How can a small protein hold on to a surface that mixes greasy and charged chemistry? The site on this thioesterase domain-containing protein from Actinomycetes offers aromatic and aliphatic side chains on helices, basic residues nearby, and a short strand beside a polar loop.

Target sequence: MSGDRSRYHHCSVNLYLRLLITWIRGRTLSRLGPWDTHIKPMRVLPTDLDLFGHMNNGRYPTVLDLGRIEHMFRTPVHKEIDRHGGYFVVAALTVNYRRSLLPWQRYDIRTRFLGATAFGTFVEQTFVGVGEHEGVVYAHAMVQLRGLKKSGGTMTDGELYEIFGPVPDGRGVPEWAQQWSDASRQAAKQAG

Starting minibinder, 64 residues: PHEDELQVKVKFSDYDKDGKSYDILTMIFYYKGKSITFTFIYIKDKDDDGNDKITLKFYYKDNN

The two are predicted to dock like this:
């Protein structure tokens, strides 16, 4: 759920066309369960490039948003969140860049939830090559979402359980991601 | 930022009525103190054979 974003002051029309397509695809494609992996086909467009002809590192969060949006619309999650008077915000994001994406290169964004609790909802996202580069990891991201209530406060564990159901066997937040989240919170407190 | 910069607000909403599912995407584009609202409505229903029937509607409104 992310529809009321107003902090972008300079936006490319291209990004809003991609959002429209994402929304239509999310409604049209077959349904997924909340814990299923969504694969969003993408292509590096000229508006994604930096001055050196590779995908701009600052663009990754934007396209990651599209992946999460399409995933949520393929699942019942977006309607269930709204029914509970809630919404998600991104509390923290880390991207590990491994290989550069080149102009016009096709790739997939893979998106899956790892856990959903009042203390954090973690989403793993991966930029993966296709065709002759199938399986090659170009970048890996972990996104920590926080479920908030429109009335104030955070969504409870009970509400998140009603939305997502039980975490599948073998699914969980890896230890490194929990450590990253803890360290990030501590660093933010020390900064200010 | 520049005064002539395009700004957009996006809203997702939905409701059910008379057995039909309505999903709505609203985009409000602001430029130099003027705005236009685009509304996309995705309607999911059943045809006489019980198959999914999808209708996409588009509207716009000049808010000035």
């Amino acid at each position: 759920m992310s529809g009321d974003r107003s902090r972008y002051h300079h936006c490319s029309v291209n990004l809003y066309l991609r959002l429209l397509i994402t929304w239509i695809r999310g409604r049209t494609l077959s349904r997924l369960g909340p814990w299923d992996t969504h694969i969003k086909p993408m292509r590096v467009l000229p508006t994604d490039l930096d001055l050196f002809g590779h995908m701009n590192n600052g663009r990754y969060p934007t396209v990651l948003d599209l992946g999460r949006i399409e995933h949520m619309f393929r699942t019942p999650v977006h309607k269930e969140i709204d029914r509970h008077g809630g919404y998600f915000v991104v509390a923290a994001l880390t991207v590990n860049y491994r290989r550069s994406l080149l102009p016009w290169q096709r790739y997939d964004i893979r998106t899956r939830f790892l856990g959903a609790t009042a203390f954090g909802t973690f989403v793993e996202q991966t930029f993966v090559g296709v065709g002759e580069h199938e399986g090659v990891v170009y970048a890996h991201a972990m996104v920590q979402l926080r479920g908030l209530k429109k009335s104030g406060g955070t969504m409870t564990d009970g509400e998140l359980y009603e939305i997502f159901g039980p975490v599948p066997d073998g699914r969980g937040v890896p230890e490194w991601a929990q450590q990253w989240s803890d360290a990030s919170r501590q660093a933010a407190k020390q900064a200010g | 930022p520049h005064e002539d910069e395009l700004q957009v607000k996006v809203k997702f909403s939905d409701y059910d009525k008379d057995g039909k599912s309505y999903d709505i995407l609203t985009m409000i584009f602001y430029y130099k103190g003027k705005s236009i609202t685009f509304t996309f409505i995705y309607i999911k229903d059943k045809d006489d054979d019980g198959n999914d029937k999808i209708t996409l509607k588009f509207y716009y409104k000049d808010n000035n």

Structures here are modelled, and every effect on binding is a computed judgment of the predicted interface, not a measurement. Substitutions are always in the binder, and each variant is made from and compared with the parent sequence, the best design so far.

What does Tyr42Leu do in the third strand, given that the starting design has no reliable docking position and so no contacts to assign? Predicted binding is greatly improved, and this variant becomes the parent sequence. Leu42 rests against target Trp23, Arg27 and Thr28. A compact hydrophobic side chain probably fits where tyrosine's long ring cannot.

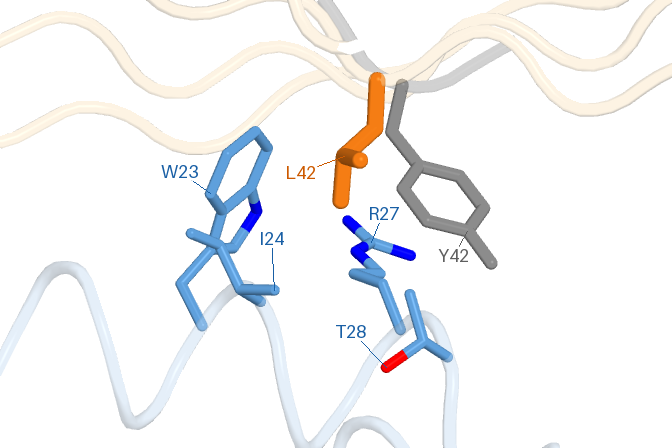
Tyr42Leu near target Trp23, Ile24, Arg27 and Thr28, with the old side chain gray, the new one orange and target residues blue. In every panel, a dashed line is a polar contact in that particular model; the text goes by what most predictions agree on, which may be fewer bonds.

First-strand Val10 contacts target Leu19; how does Val10Gln fare? Predicted binding is reduced. Glutamine still reaches that leucine, but a polar amide is likely a poorer partner for it. Binder Lys44 also comes close to the similarly charged target Arg27.

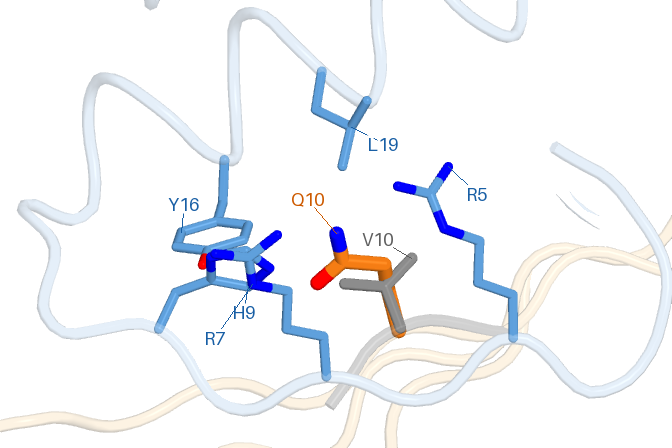
Val10Gln with target Arg5, Arg7, His9, Tyr16 and Leu19.

What follows from Lys11Glu, Phe12Gln, Asp14Arg and Ile24Leu together? Binder Lys11 has no consistent partner, Phe12 lies against target Trp23 and Phe73, Asp14 forms a salt bridge with target Arg27, and Ile24 grazes target Trp23. The set is predicted to be very harmful, leaving no dependable complex. Losing the ring and reversing the bridging charge are both plausible causes.

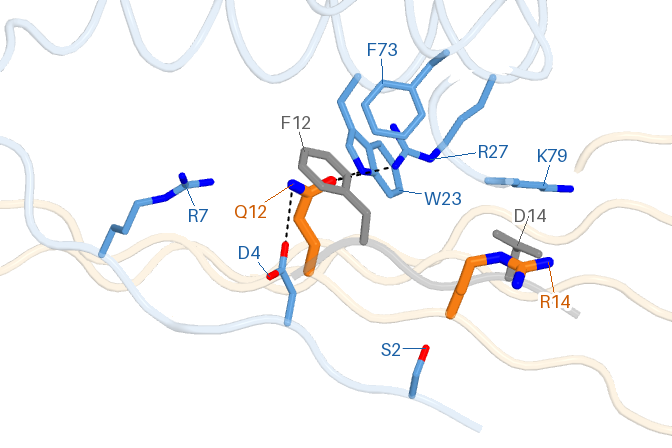
Phe12Gln and Asp14Arg with target residues including Trp23, Arg27 and Phe73.

Third-strand Phe40 sits on target Leu20 and Trp23, so what is the effect of Phe40Met? Predicted binding is sharply reduced, and the binder has no clear placement. Methionine is hydrophobic too, which suggests that the ring's flat, rigid shape matters.

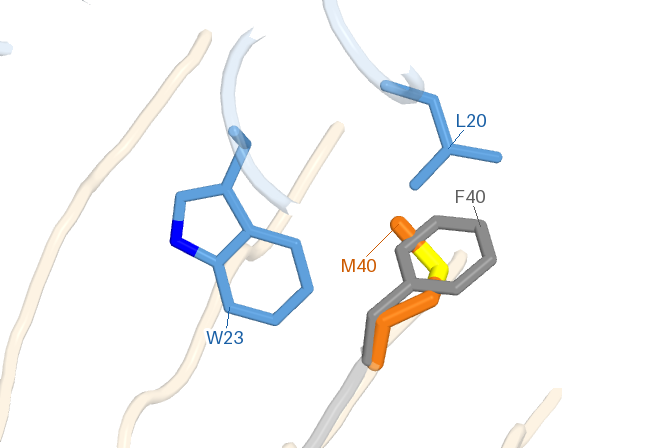
Phe40Met with target Leu20 and Trp23.

How does Phe12His alter the first strand's hold on target Trp23 and Phe73? It is predicted to be very harmful, with docking again uncertain. Histidine's smaller, more polar ring presumably suits these aromatic neighbors poorly.

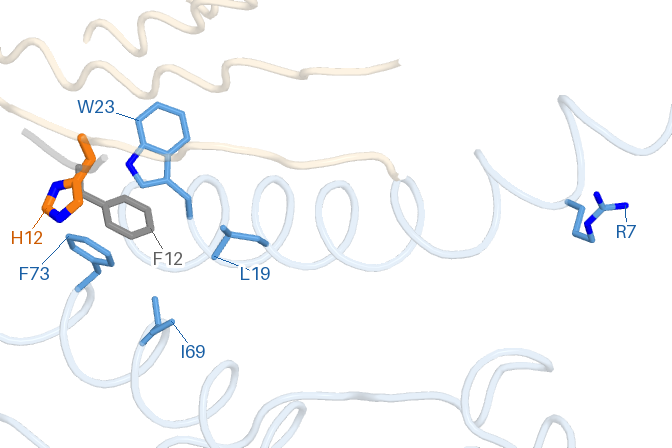
Phe12His with target Arg7, Leu19, Trp23, Ile69 and Phe73.

What about Lys11Tyr, Met27Leu, Phe29Ile and Ile41Glu? Binder Lys11 lacks a steady contact, second-strand Met27 and Phe29 meet target Leu19 and Tyr16 respectively, and Ile41 brushes target Trp23. Predicted binding is reduced. None of the new side chains keeps a stable contact, and binder Lys44 nears target Arg27. Shorter reach along the second strand may contribute, though no substitution is isolated.

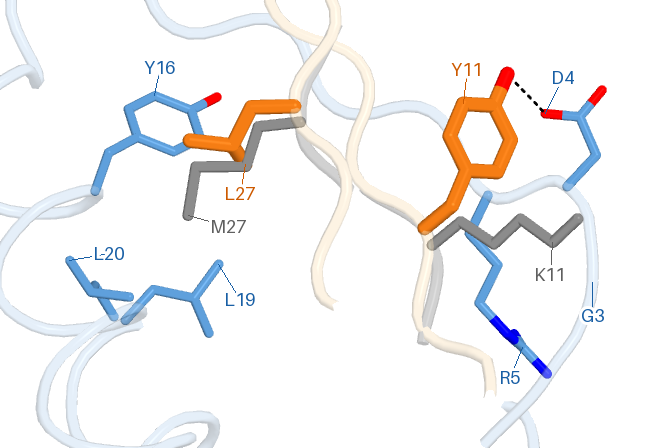
Met27Leu and Lys11Tyr with target residues including Asp4, Tyr16 and Leu19.

How do Asp23Glu, Phe40Arg, Ile41Val and Leu42Tyr combine? Second-strand Asp23 pairs with target Arg27, while binder Phe40 and Leu42 together cover target Leu20, Trp23, Arg27 and Thr28, and Ile41 is marginal. Predicted binding is greatly reduced, and no convincing complex forms. The starting tyrosine's return and a charge on the hydrophobic patch could each be responsible.

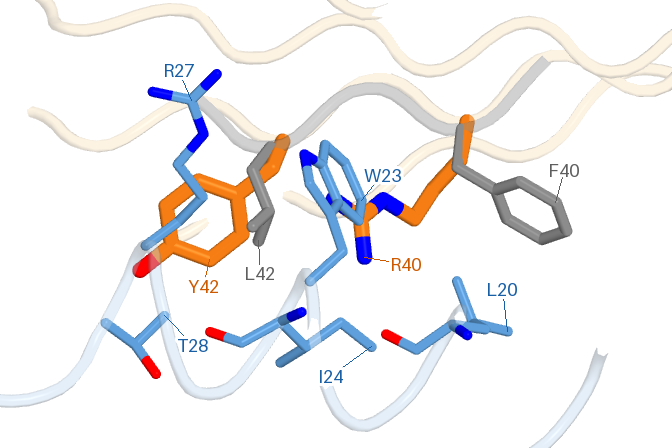
Leu42Tyr and Phe40Arg, overlaid on the parent's pose, with target Leu20, Trp23, Ile24, Arg27 and Thr28.

And what of Leu6Met, Asp23Glu, Phe40Tyr and Leu42Ile? Binder Leu6, in a loop, has no regular partner, while the others sit on the same helix of target Leu20, Trp23 and Arg27. Predicted binding is essentially unchanged, so the parent sequence stays. Glu23 keeps the salt bridge, Tyr40 and Ile42 keep most of the packing, and Met6 meets target Val13. The binder shifts, leaving target Thr28 but gaining backbone hydrogen bonds to target Arg7 and His9. Conserved side-chain character probably explains the tolerance, though gains may offset losses.

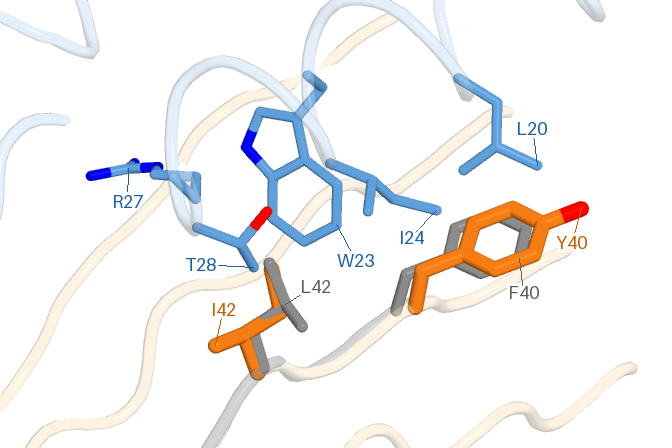
Leu42Ile and Phe40Tyr with target Leu20, Trp23, Ile24, Arg27 and Thr28.

What does Leu6Ser do alone, at that loop position without a lasting contact? It is predicted to be helpful and enters the parent sequence. Serine has no steady partner either, so contacts do not explain the gain; a polar residue may simply suit the loop.

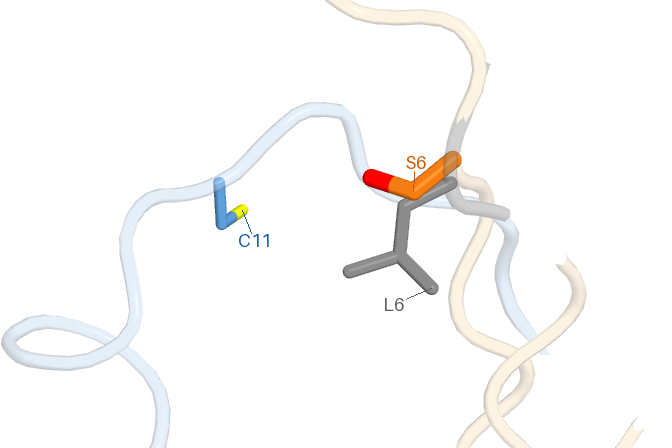
Leu6Ser with target Cys11.

Binder Phe29 leans on target Tyr16; what comes of Phe29Val? Predicted binding is reduced. Valine loses the contact, probably because it is too short to reach the target's ring.

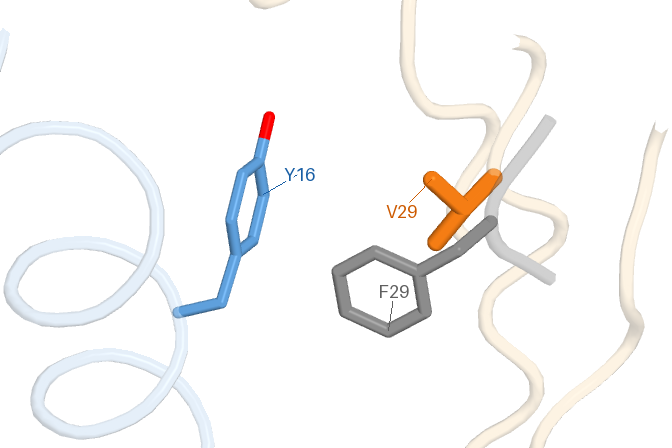
Phe29Val with target Tyr16.

What happens with Val8Leu, Lys11Val, Ser13Leu and Met27Arg? Binder Val8 touches target Tyr16, Lys11 has no fixed partner, Ser13 skims target Arg27, and Met27 spans target Tyr16 and Leu19. The combination is predicted to be very harmful, with no trustworthy docking. Arginine's charge on a nonpolar patch is a likely, but unisolated, cause.

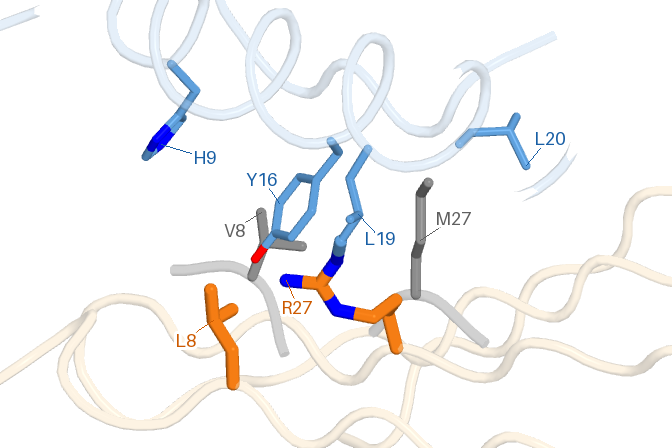
Met27Arg and Val8Leu with target His9, Tyr16, Leu19 and Leu20.

Binder Asp23 both packs against and forms a salt bridge with target Arg27, so how does Asp23Asn score? It is predicted to be harmless, with no clear gain, and is not adopted here. Asparagine keeps the packing without the bridge, suggesting that this charge is dispensable.

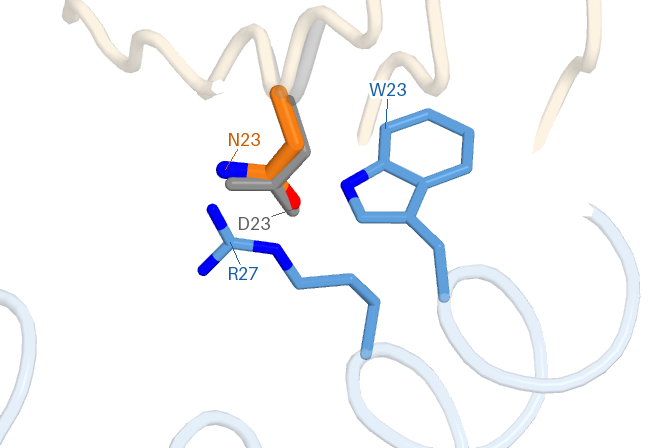
Asp23Asn with target Trp23 and Arg27.

Where do Val8Phe, Asp23Ser, Leu25Trp and Phe40Leu lead? Binder Val8 contacts target Tyr16, Asp23 pairs with target Arg27, and Leu25 and Phe40 share target Leu20 and Trp23. Predicted binding is greatly reduced. Phe8 adds target Val13, Ser23 hydrogen-bonds to target Arg27, Trp25 adds target Leu19, and Leu40 trades target Leu20 for Ile24. However, the binder shifts, and its Met27 and Phe29 lose target Leu19 and Tyr16 respectively. Redistributed bulk may spoil the overall fit despite the new contacts.

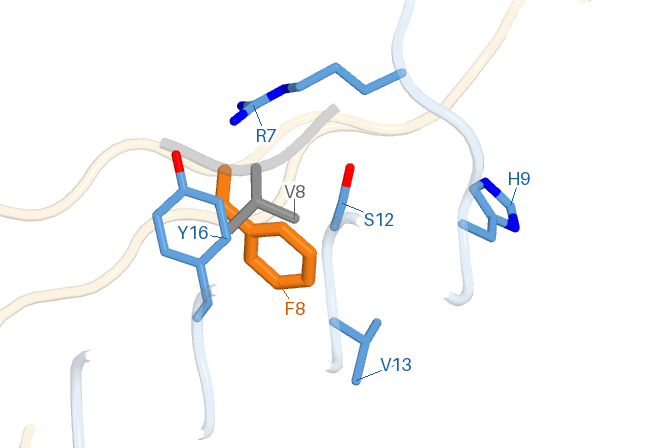
Val8Phe with target Arg7, His9, Ser12, Val13 and Tyr16.

What is the result of Pro1His, Ser21Glu, Asp23Asn and Lys44His? Binder Pro1 and Ser21 have no stable contacts, Asp23 bridges to target Arg27, and Lys44 hydrogen-bonds to that arginine's backbone while lying near positively charged target Arg31. Predicted binding is improved, and all four join the parent sequence. Second-strand Glu21 forms a salt bridge with target Lys79, Asn23 packs against target Trp23 and Arg27, His44 only grazes that arginine, and His1 has no steady partner. The new bridge and reduced repulsion may both help, but their shares are unknown.

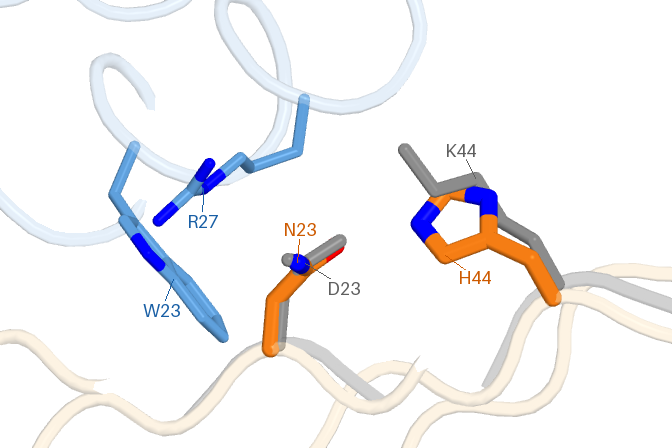
Asp23Asn and Lys44His with target Trp23 and Arg27.

How does this parent respond to Phe12Ala, where the ring meets target Trp23 and Phe73? Predicted binding is severely reduced. Alanine hardly reaches either, although binder Met27 gains contact with target Leu20. Together with the histidine result, this suggests that the position needs both size and hydrophobicity.

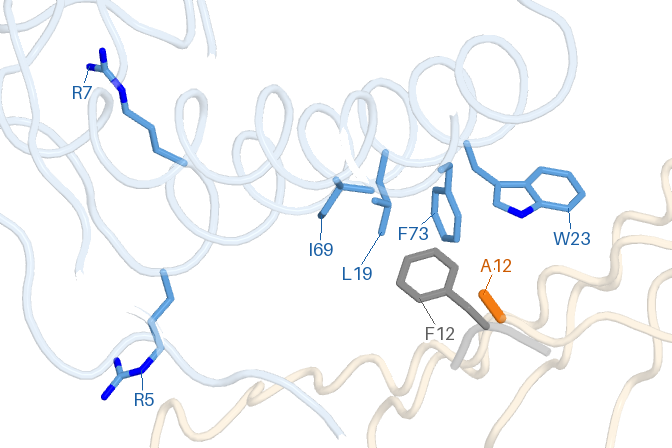
Phe12Ala with target residues including Leu19, Trp23, Ile69 and Phe73.

Third-strand Ile41 only brushes target Trp23; what does Ile41His do? It is predicted to be harmful. Histidine loses that faint contact, which seems too little to explain the result. Isoleucine's beta-branched shape may help support the strand.

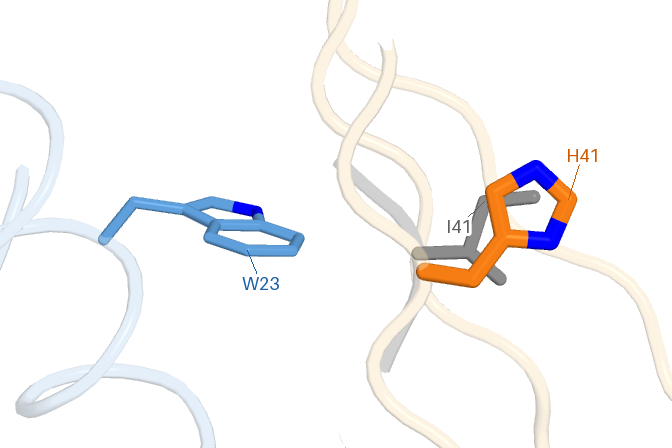
Ile41His with target Trp23.

What do Ser6Ala, Phe12Ala, Phe29Tyr and Ile41Leu produce? Binder Ser6 now grazes target His9, Phe12 contacts target Trp23 and Phe73, Phe29 meets target Tyr16, and Ile41 skims target Trp23. Predicted binding is greatly reduced, and the binder's placement becomes unreliable. Phe12Ala was very harmful alone, so little can be inferred about the others.

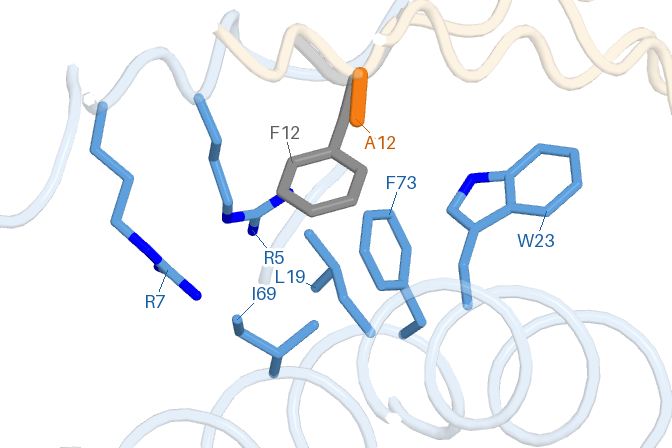
Phe12Ala with target residues including Arg7, Trp23 and Phe73.

What about Ile41Val, at the same light contact with target Trp23? Predicted binding is about unchanged, and the parent sequence stays. Valine keeps the faint touch and, unlike histidine, is hydrophobic and beta-branched, which fits a structural role.

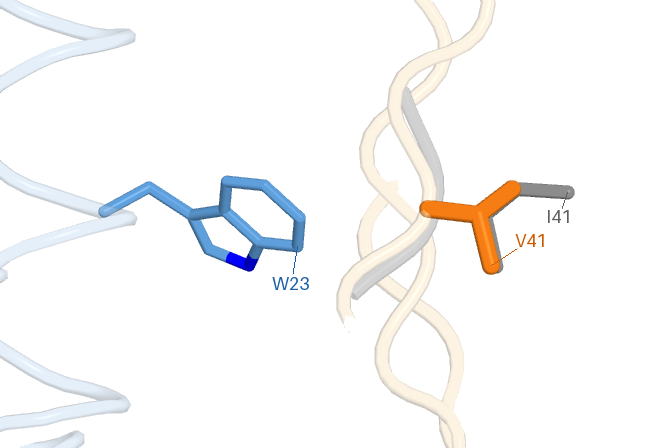
Ile41Val with target Trp23.

The best design therefore carries Pro1His, Leu6Ser, Ser21Glu, Asp23Asn, Tyr42Leu and Lys44His. Its modelled interface is confident, and predicted binding is greatly improved over the start.

Final sequence: HHEDESQVKVKFSDYDKDGKEYNILTMIFYYKGKSITFTFILIHDKDDDGNDKITLKFYYKDNN

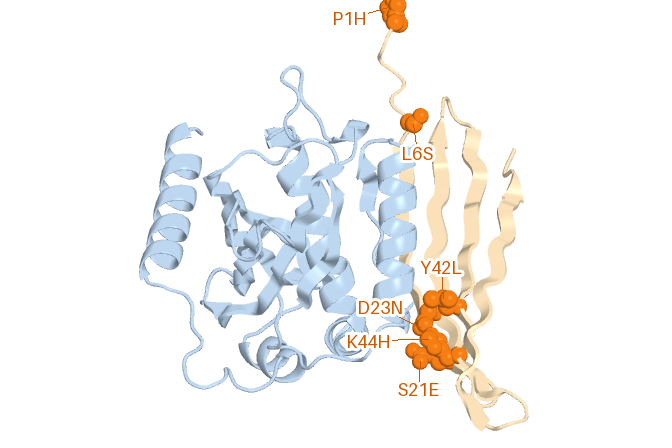
The final complex, with the target pale blue, the binder pale orange and side chains that differ from the start as orange spheres.

What, then, does this target want? The predictions favor a hydrophobic sheet face laid across target Tyr16, Leu19, Leu20, Trp23 and Phe73. On the binder, that means phenylalanine at 12 and 29, an aromatic ring at 40, and leucine or perhaps isoleucine at 42, supported by Val8, Val10, Leu25 and Met27. Isoleucine or valine suits position 41.

Around this core, binder Val8 pairs its backbone with target His9, and binder Lys11, Asp14 and Glu21 form salt bridges with target Asp4, Arg27 and Lys79 respectively, although their individual worth is untested. Binder position 23 needs no charge, and serine is favored over leucine at 6. The predictions argue against tyrosine at 42, against shrinking the core rings or making core positions polar, and, more tentatively, against positive charge near target Arg27 and Arg31.